The target is the YtzH-like protein of Caldibacillus debilis. The site is a helical surface that mixes hydrophobic side chains with charged and polar ones, and the binder is a 115-residue nanobody, numbered sequentially rather than by an antibody scheme. All structures and binding outcomes here were computed, not measured.

Target sequence: MPLDHIHQMQLLKDLLEDHYSDAAGTVAEYEQIERTVKSLLADGSIDESFKAVLMDVYEYGQKGKNTNRPESHIQNHRERLAEWIGLLGQISE

Starting nanobody: QVQLQESGGGLVQAGGSLRLSCAASGSVVSEYRTTWYRQAPGKQREWVATMFSDGVPIYASSVEGRFTLSRDNAKNTVYLQMNSLKPEDTAVYYCNLRENLANYWGQGTQVTVSS

This is the structural model for those sequences.
């Protein structure tokens, strides 16, 4: 796996950790989540088992940036955020 | 009840083109992410391309530049235009619609690319 993809996975993990700790995300943070996931999915070296997870994270970002209830969006995803953070930690280390 | 019907597969010469269709009934296709997977005999199913509900497409590196996703909301259908086909593209192609816990699959359409 190229070093830039490892750094992008760490960036994604950091963004999700910030949301896990915060009451609400910003549109800019959700857009960064989307861009980072798109870049990772475009890389042919990502394992097939993780692509579905990355697609779920993209949708979290897409829906978060468009929500009228930003606090509820994070609250409703807290268990999934914890799971995604754990998976990204195992891959990016 | 949500149903997906793939169509447009067939036999084609290398270098040729096919357009696959994933038509949905019982749902609104633009509310889901639509993914094409493919599986050749004896191989693991592999991701081909995804259109997210916001209309953004993304492609596996093996097909980027040759395959194009599009969506026709009036026909409730997602298309996969496959150009410059190679024998390695031979597989059963599956359409998948997913939203939260909802997860629907079609039965697949065979694509065979002869050399």
């Amino acid at each position: 796996m190229p070093l830039d993809h490892i750094h992008q996975m760490q960036l994604l993990k950091d963004l999700l950790e910030d949301h896990y700790s915060d009451a609400a995300g910003t549109v800019a943070e959700y857009e960064q989540i989307e861009r980072t996931v798109k870049s990772l999915l475009a890389d042919g070296s990502i394992d097939e088992s993780f692509k579905a997870v990355l697609m779920d994270v993209y949708e979290y970002g897409q829906k978060g940036k468009n929500t009228n209830r930003p606090e509820s969006h994070i609250q409703n995803h807290r268990e999934r955020l914890a799971e995604w953070i754990g998976l990204l930690g195992q891959i990016s280390e | 009840q949500v149903q997906l019907q793939e169509s447009g597969g067939g036999l084609v010469q290398a270098g040729g083109s096919l357009r696959l269709s994933c038509a949905a009934s019982g749902s609104v296709v633009s509310e889901y992410r639509t993914t094409w997977y493919r599986q050749a005999p004896g191989k693991q199913r592999e991701w081909v391309a995804t259109m997210f509900s916001d209309g953004v497409p993304i492609y596996a590196s093996s097909v980027e530049g040759r395959f194009t996703l599009s969506r026709d909301n009036a026909k409730n259908t997602v298309y996969l235009q496959m150009n410059s086909l190679k024998p390695e593209d031979t597989a059963v192609y599956y359409c998948n619609l997913r939203e939260n816990l909802a997860n629907y699959w079609g039965q697949g359409t065979q694509v065979t690319v002869s050399s």

In the starting model, binder Trp47, Thr50 and Phe52 gathered around target Met55, while binder Arg33 and Arg98 formed salt bridges with target Asp56. Each variant was built on, and compared with, the best design so far, called the incumbent. Mutations always refer to the binder.

## Variant 1: p.Asp54Glu

For this binder, p.Asp54Glu was predicted to be binding-neutral. In CDR2, Asp54 had rested against target Gln62, near the like charge of target Glu34. The longer glutamate kept the first contact and escaped the second, and framework Gln44 and Glu46 met target Glu48. None of this was enough to displace the incumbent.

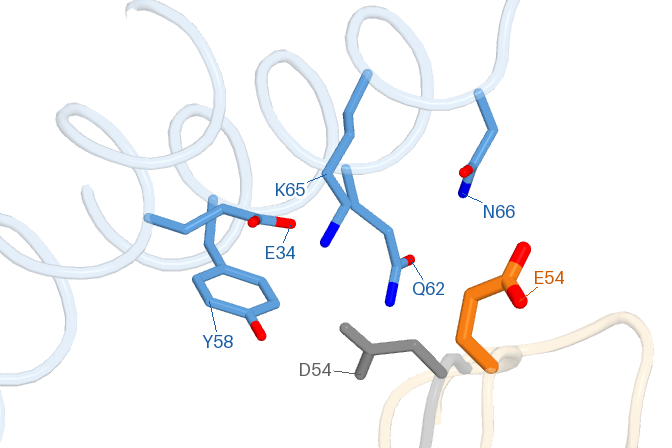
p.Asp54Glu near target Glu34, Tyr58 and Gln62, with the old side chain gray, the new one orange and target residues blue. Only one of the repeated predictions is pictured each time, with dashes for its possible hydrogen bonds; a bond that most other predictions lack is treated as absent in the text.

## Variant 2: p.Leu101Tyr

With p.Leu101Tyr, the nanobody was modelled as binding about as tightly as the incumbent. Neither side chain made lasting contact with the target from this CDR3 position, so the added ring apparently had nothing to engage.

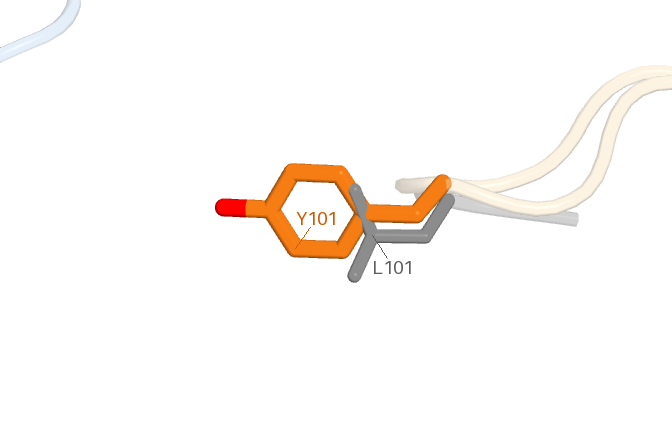
p.Leu101Tyr, with no target residue close enough to draw.

## Variant 3: p.Val56Thr

The predicted affinity of p.Val56Thr came out about even with the incumbent's. This CDR2 valine had only grazed target Lys38 and Tyr58, and the similarly shaped but polar threonine grazed Tyr58 alone. A new hydrogen bond from binder Asn100 to target Arg80 brought no clear gain.

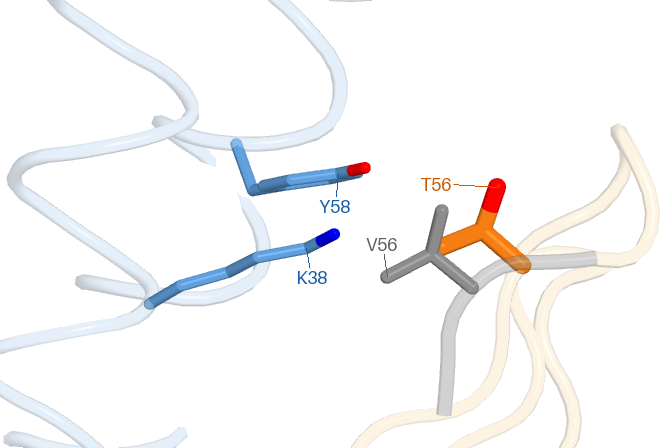
p.Val56Thr beside target Lys38 and Tyr58.

## Variant 4: p.Phe52Asp + p.Glu99Asp

The computed verdict on p.Phe52Asp + p.Glu99Asp was strongly detrimental. Phe52 in CDR2 had lain against target Met55, Tyr58 and Glu59, while Glu99 in CDR3 had paired with target Lys63. The variant could not be placed reliably on the target. Replacing a ring with an acid beside Glu59 was a plausible cause, though the two mutations were not separated.

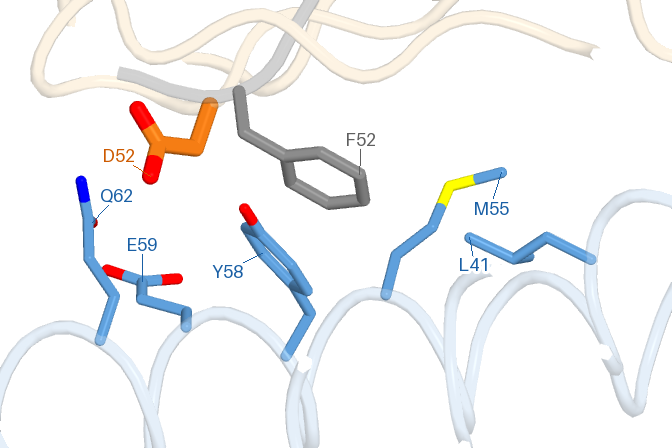
p.Phe52Asp among target Met55, Tyr58 and Glu59.

## Variant 5: p.Thr50Trp

p.Thr50Trp was expected to weaken the complex greatly. The small CDR2 threonine had fitted against target Met55, and with tryptophan no credible binding mode emerged. There was probably no room for an indole in that spot.

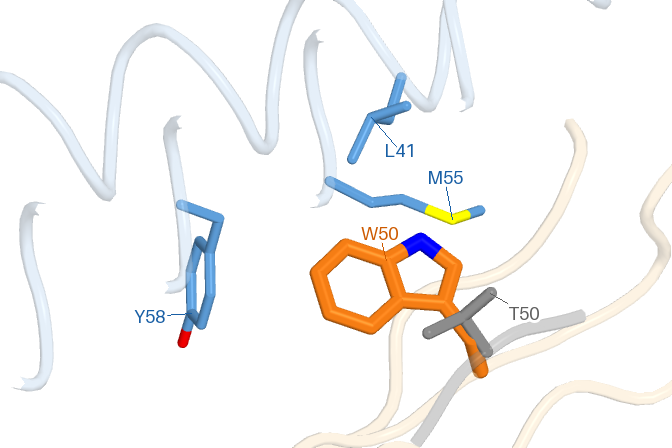
p.Thr50Trp near target Leu41, Met55 and Tyr58.

## Variant 6: p.Glu99Arg

In the model, p.Glu99Arg neither helped nor hindered binding. Glu99 had formed a salt bridge with target Lys63 but also sat near target Glu59, whereas arginine had no stable partner. Losing an attraction and a repulsion together may have cancelled out.

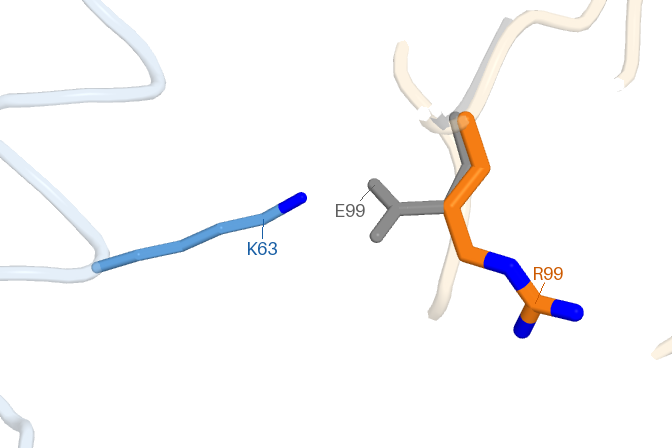
p.Glu99Arg beside target Lys63.

## Variant 7: p.Asp54Ile

The p.Asp54Ile variant was predicted to be a far looser binder than the incumbent. Removing the acid near target Glu34 might have seemed attractive, yet the complex became uncertain. Since glutamate had been tolerated, a branched hydrophobic group perhaps suited the polar surroundings of target Gln62 poorly.

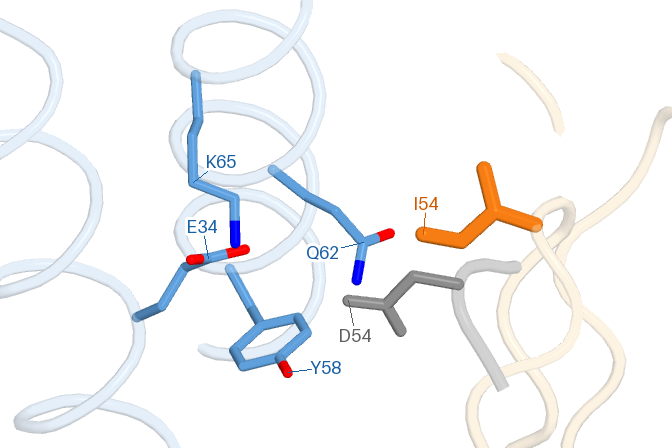
p.Asp54Ile near target Glu34, Gln62 and Lys65.

## Variant 8: p.Phe52Ile + p.Glu99Lys

The modelled affinity of p.Phe52Ile + p.Glu99Lys came out far behind the incumbent's. No dependable arrangement replaced the ring's packing on target Met55, Tyr58 and Glu59 or the salt bridge to target Lys63. Binder position 99 had already accepted a positive charge, so suspicion fell mainly on Ile52.

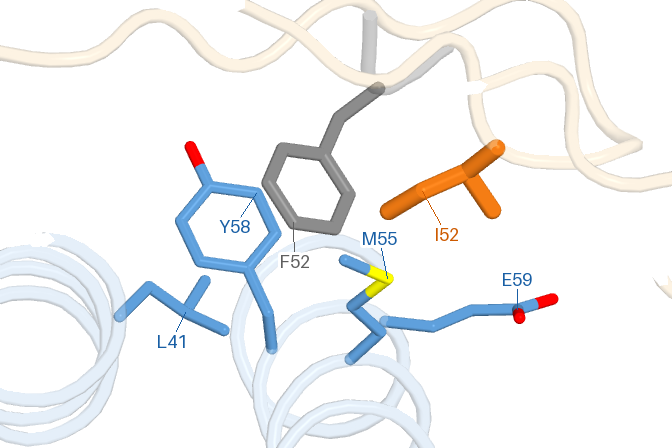
p.Phe52Ile among target Met55, Tyr58 and Glu59.

## Variant 9: p.Phe52Leu + p.Ser53Met

p.Phe52Leu + p.Ser53Met was computed to be highly detrimental. Leucine kept the hydrophobicity of Phe52 without its flat face, and methionine removed the hydroxyl of Ser53, which had hydrogen-bonded to target Gln62. Either change could explain why the nanobody no longer settled convincingly on the site.

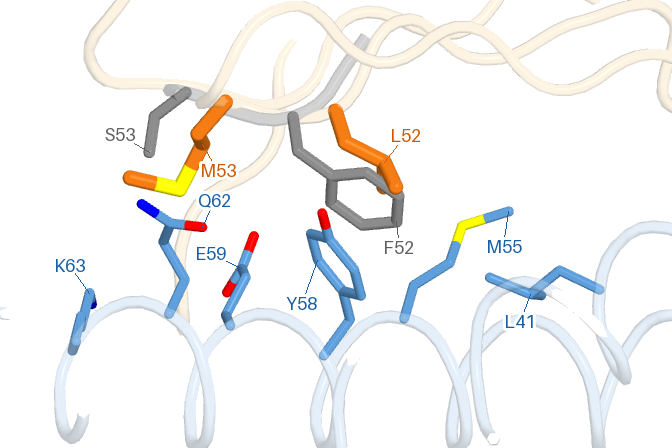
p.Phe52Leu + p.Ser53Met near target Met55, Tyr58, Glu59 and Gln62.

## Variant 10: p.Asp54His

p.Asp54His was expected to leave a much weaker complex. The aspartate beside target Gln62 gave way to a polar ring, and the binding mode was left unresolved. Polarity alone therefore seemed insufficient: the position may need a negative charge or an unbulky side chain.

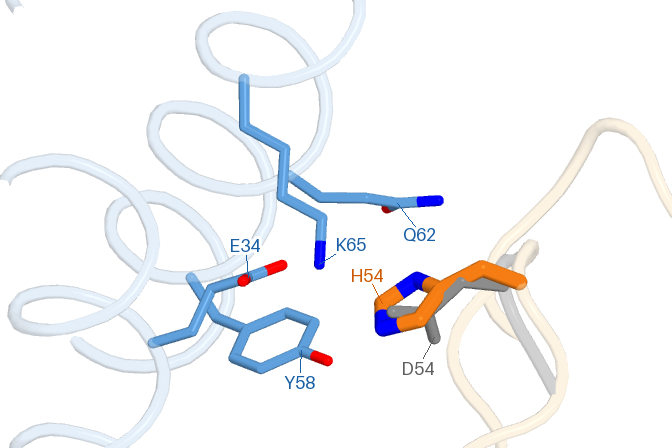
p.Asp54His laid onto the earlier design's pose, near target Glu34, Gln62 and Lys65.

## Variant 11: p.Phe52Tyr

For this binder, p.Phe52Tyr was predicted to hinder binding severely. Only a hydroxyl was added to the ring lying on target Met55, Tyr58 and Glu59, yet no trustworthy complex resulted. The fit may have been too snug for an extra polar atom.

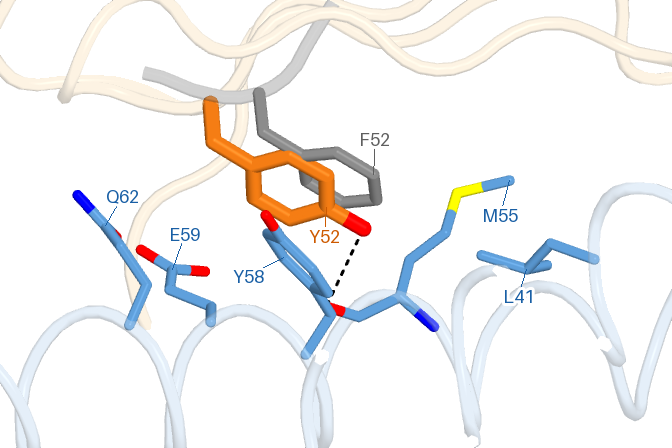
p.Phe52Tyr among target Met55, Tyr58 and Glu59.

## Variant 12: p.Ile58Met

With p.Ile58Met, the nanobody was modelled as a tighter binder than the incumbent. Ile58 in CDR2 had touched target Lys38 and Leu41. Methionine kept Lys38 and exchanged Leu41 for target Tyr58, while binder Gln44 met target Glu48. The longer, flexible chain probably reached the aromatic ring more easily. This variant became the incumbent.

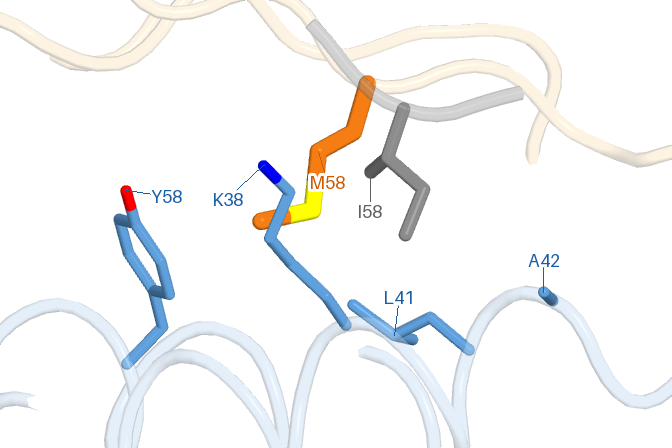
p.Ile58Met near target Lys38, Leu41 and Tyr58.

## Variant 13: p.Asp54Glu + p.Asn103Asp

The predicted affinity of p.Asp54Glu + p.Asn103Asp came out ahead, and both mutations were carried forward. Glu54 kept the aspartate's contact with target Gln62 and added a hydrogen bond to target Tyr58. Position 103 in CDR3 stayed clear of the target, although binder Leu101 now reached target Arg80. The new bond offered one explanation, but p.Asp54Glu alone had been neutral on the starting design, so neither mutation could be credited separately.

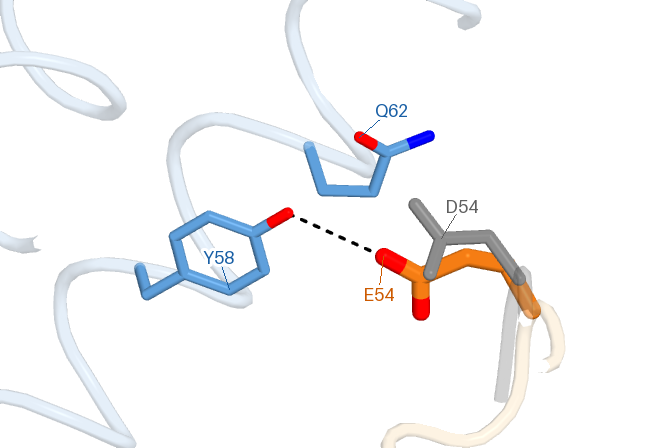
p.Asp54Glu beside target Tyr58 and Gln62.

## Variant 14: p.Val56Thr + p.Leu101Tyr

The computed effect of p.Val56Thr + p.Leu101Tyr was inconsequential, and the incumbent stayed. Thr56 brushed target Tyr58 as valine had. Tyr101 kept the leucine's contact with target Arg80, added packing on target Asp56 and hydrogen-bonded to target His77. The contacts did not explain why no gain followed.

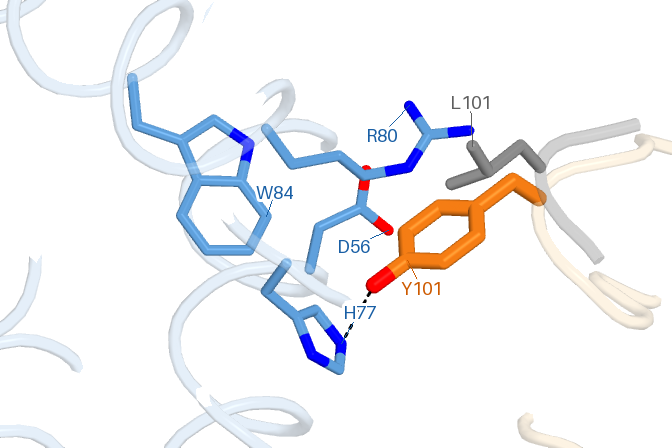
p.Leu101Tyr near target Asp56, His77 and Arg80.

## Variant 15: p.Arg33Asn

p.Arg33Asn was expected to weaken the complex sharply. Arg33 in CDR1 had formed salt bridges with target Asp56 and Glu59, lain along target Met55 and hydrogen-bonded to the backbone of target Ala52. Short, neutral asparagine gave no reliable complex, presumably because it lacked both the reach and the charge.

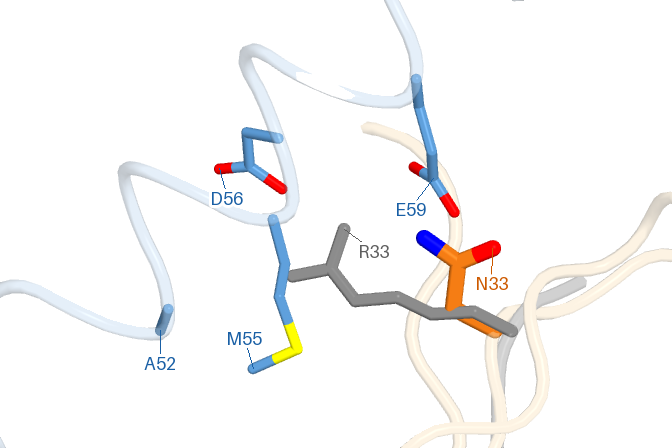
p.Arg33Asn laid onto the earlier design's pose, near target Ala52, Met55, Asp56 and Glu59.

## Variant 16: p.Phe52Ile + p.Val56Thr

In the model, p.Phe52Ile + p.Val56Thr hindered binding greatly. Ile52 still touched target Tyr58 and Glu59 but no longer reached Met55. Thr56 gained a hydrogen bond to target Gln62, while binder Glu54 lost its bond to target Tyr58. Threonine had been harmless before, making the missing ring the likelier cause.

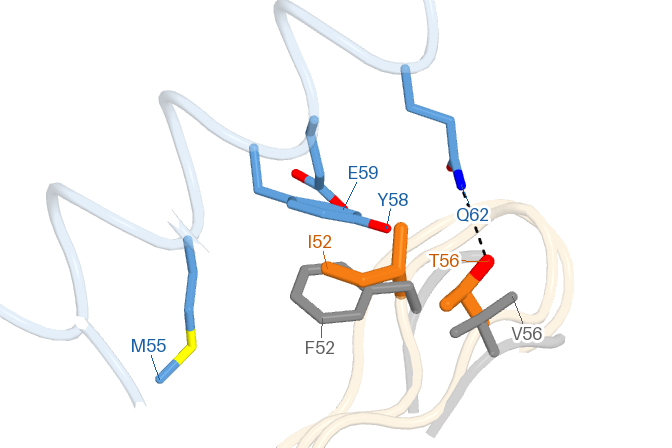
p.Phe52Ile + p.Val56Thr near target Met55, Tyr58, Glu59 and Gln62.

## Variant 17: p.Phe52Tyr

On the updated incumbent, p.Phe52Tyr gave a looser predicted binder. Tyrosine kept all the ring's partners and hydrogen-bonded to the backbone of target Met55. However, binder Arg33 lost its bond to target Ala52 and its packing on Glu59, and binder Glu54 lost its bond to target Tyr58. Accommodating the hydroxyl appeared to cost more than the new contacts returned.

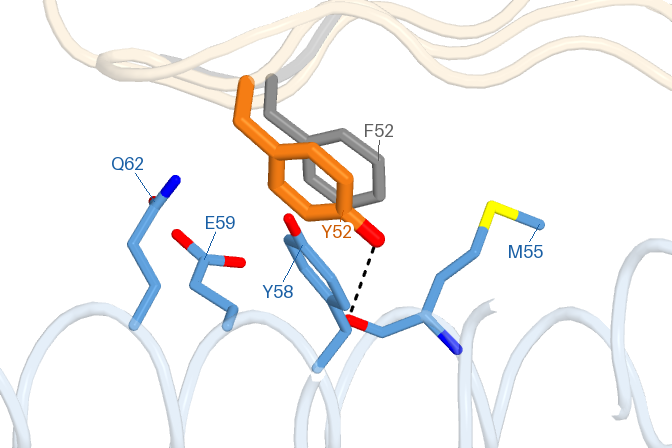
p.Phe52Tyr beside target Met55, Tyr58, Glu59 and Gln62.

## Final design and target preferences

The best design was variant 13, carrying p.Asp54Glu + p.Ile58Met + p.Asn103Asp. It had a confidently modelled interface and was predicted to bind far better than the starting nanobody.

Final nanobody: QVQLQESGGGLVQAGGSLRLSCAASGSVVSEYRTTWYRQAPGKQREWVATMFSEGVPMYASSVEGRFTLSRDNAKNTVYLQMNSLKPEDTAVYYCNLRENLADYWGQGTQVTVSS

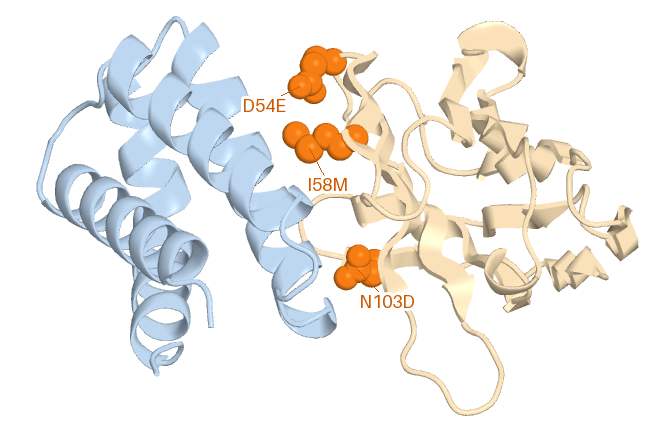
The final complex, with the target pale blue, the binder pale orange and the side chains that differ from the start as orange spheres.

The predictions favored close packing around target Met55, with phenylalanine at binder position 52 and the small threonine at 50. Binder Arg33 supplied a long, positive side chain for target Asp56 and Glu59. Binder Trp47, against target Leu41, Lys51 and Met55, and binder Arg98, paired with target Asp56, also carried the interface but were never varied.

Around target Tyr58, the models preferred a flexible methionine at binder position 58 and an acid at 54, where glutamate could form a hydrogen bond. Binder positions 56, 99 and 101 accepted substitutions without benefit.

The predictions argued against tryptophan at binder position 50, asparagine at 33, and isoleucine or histidine at 54. Every variant that replaced Phe52 fared worse, even with tyrosine, so an added hydrogen bond was no guarantee of a better design.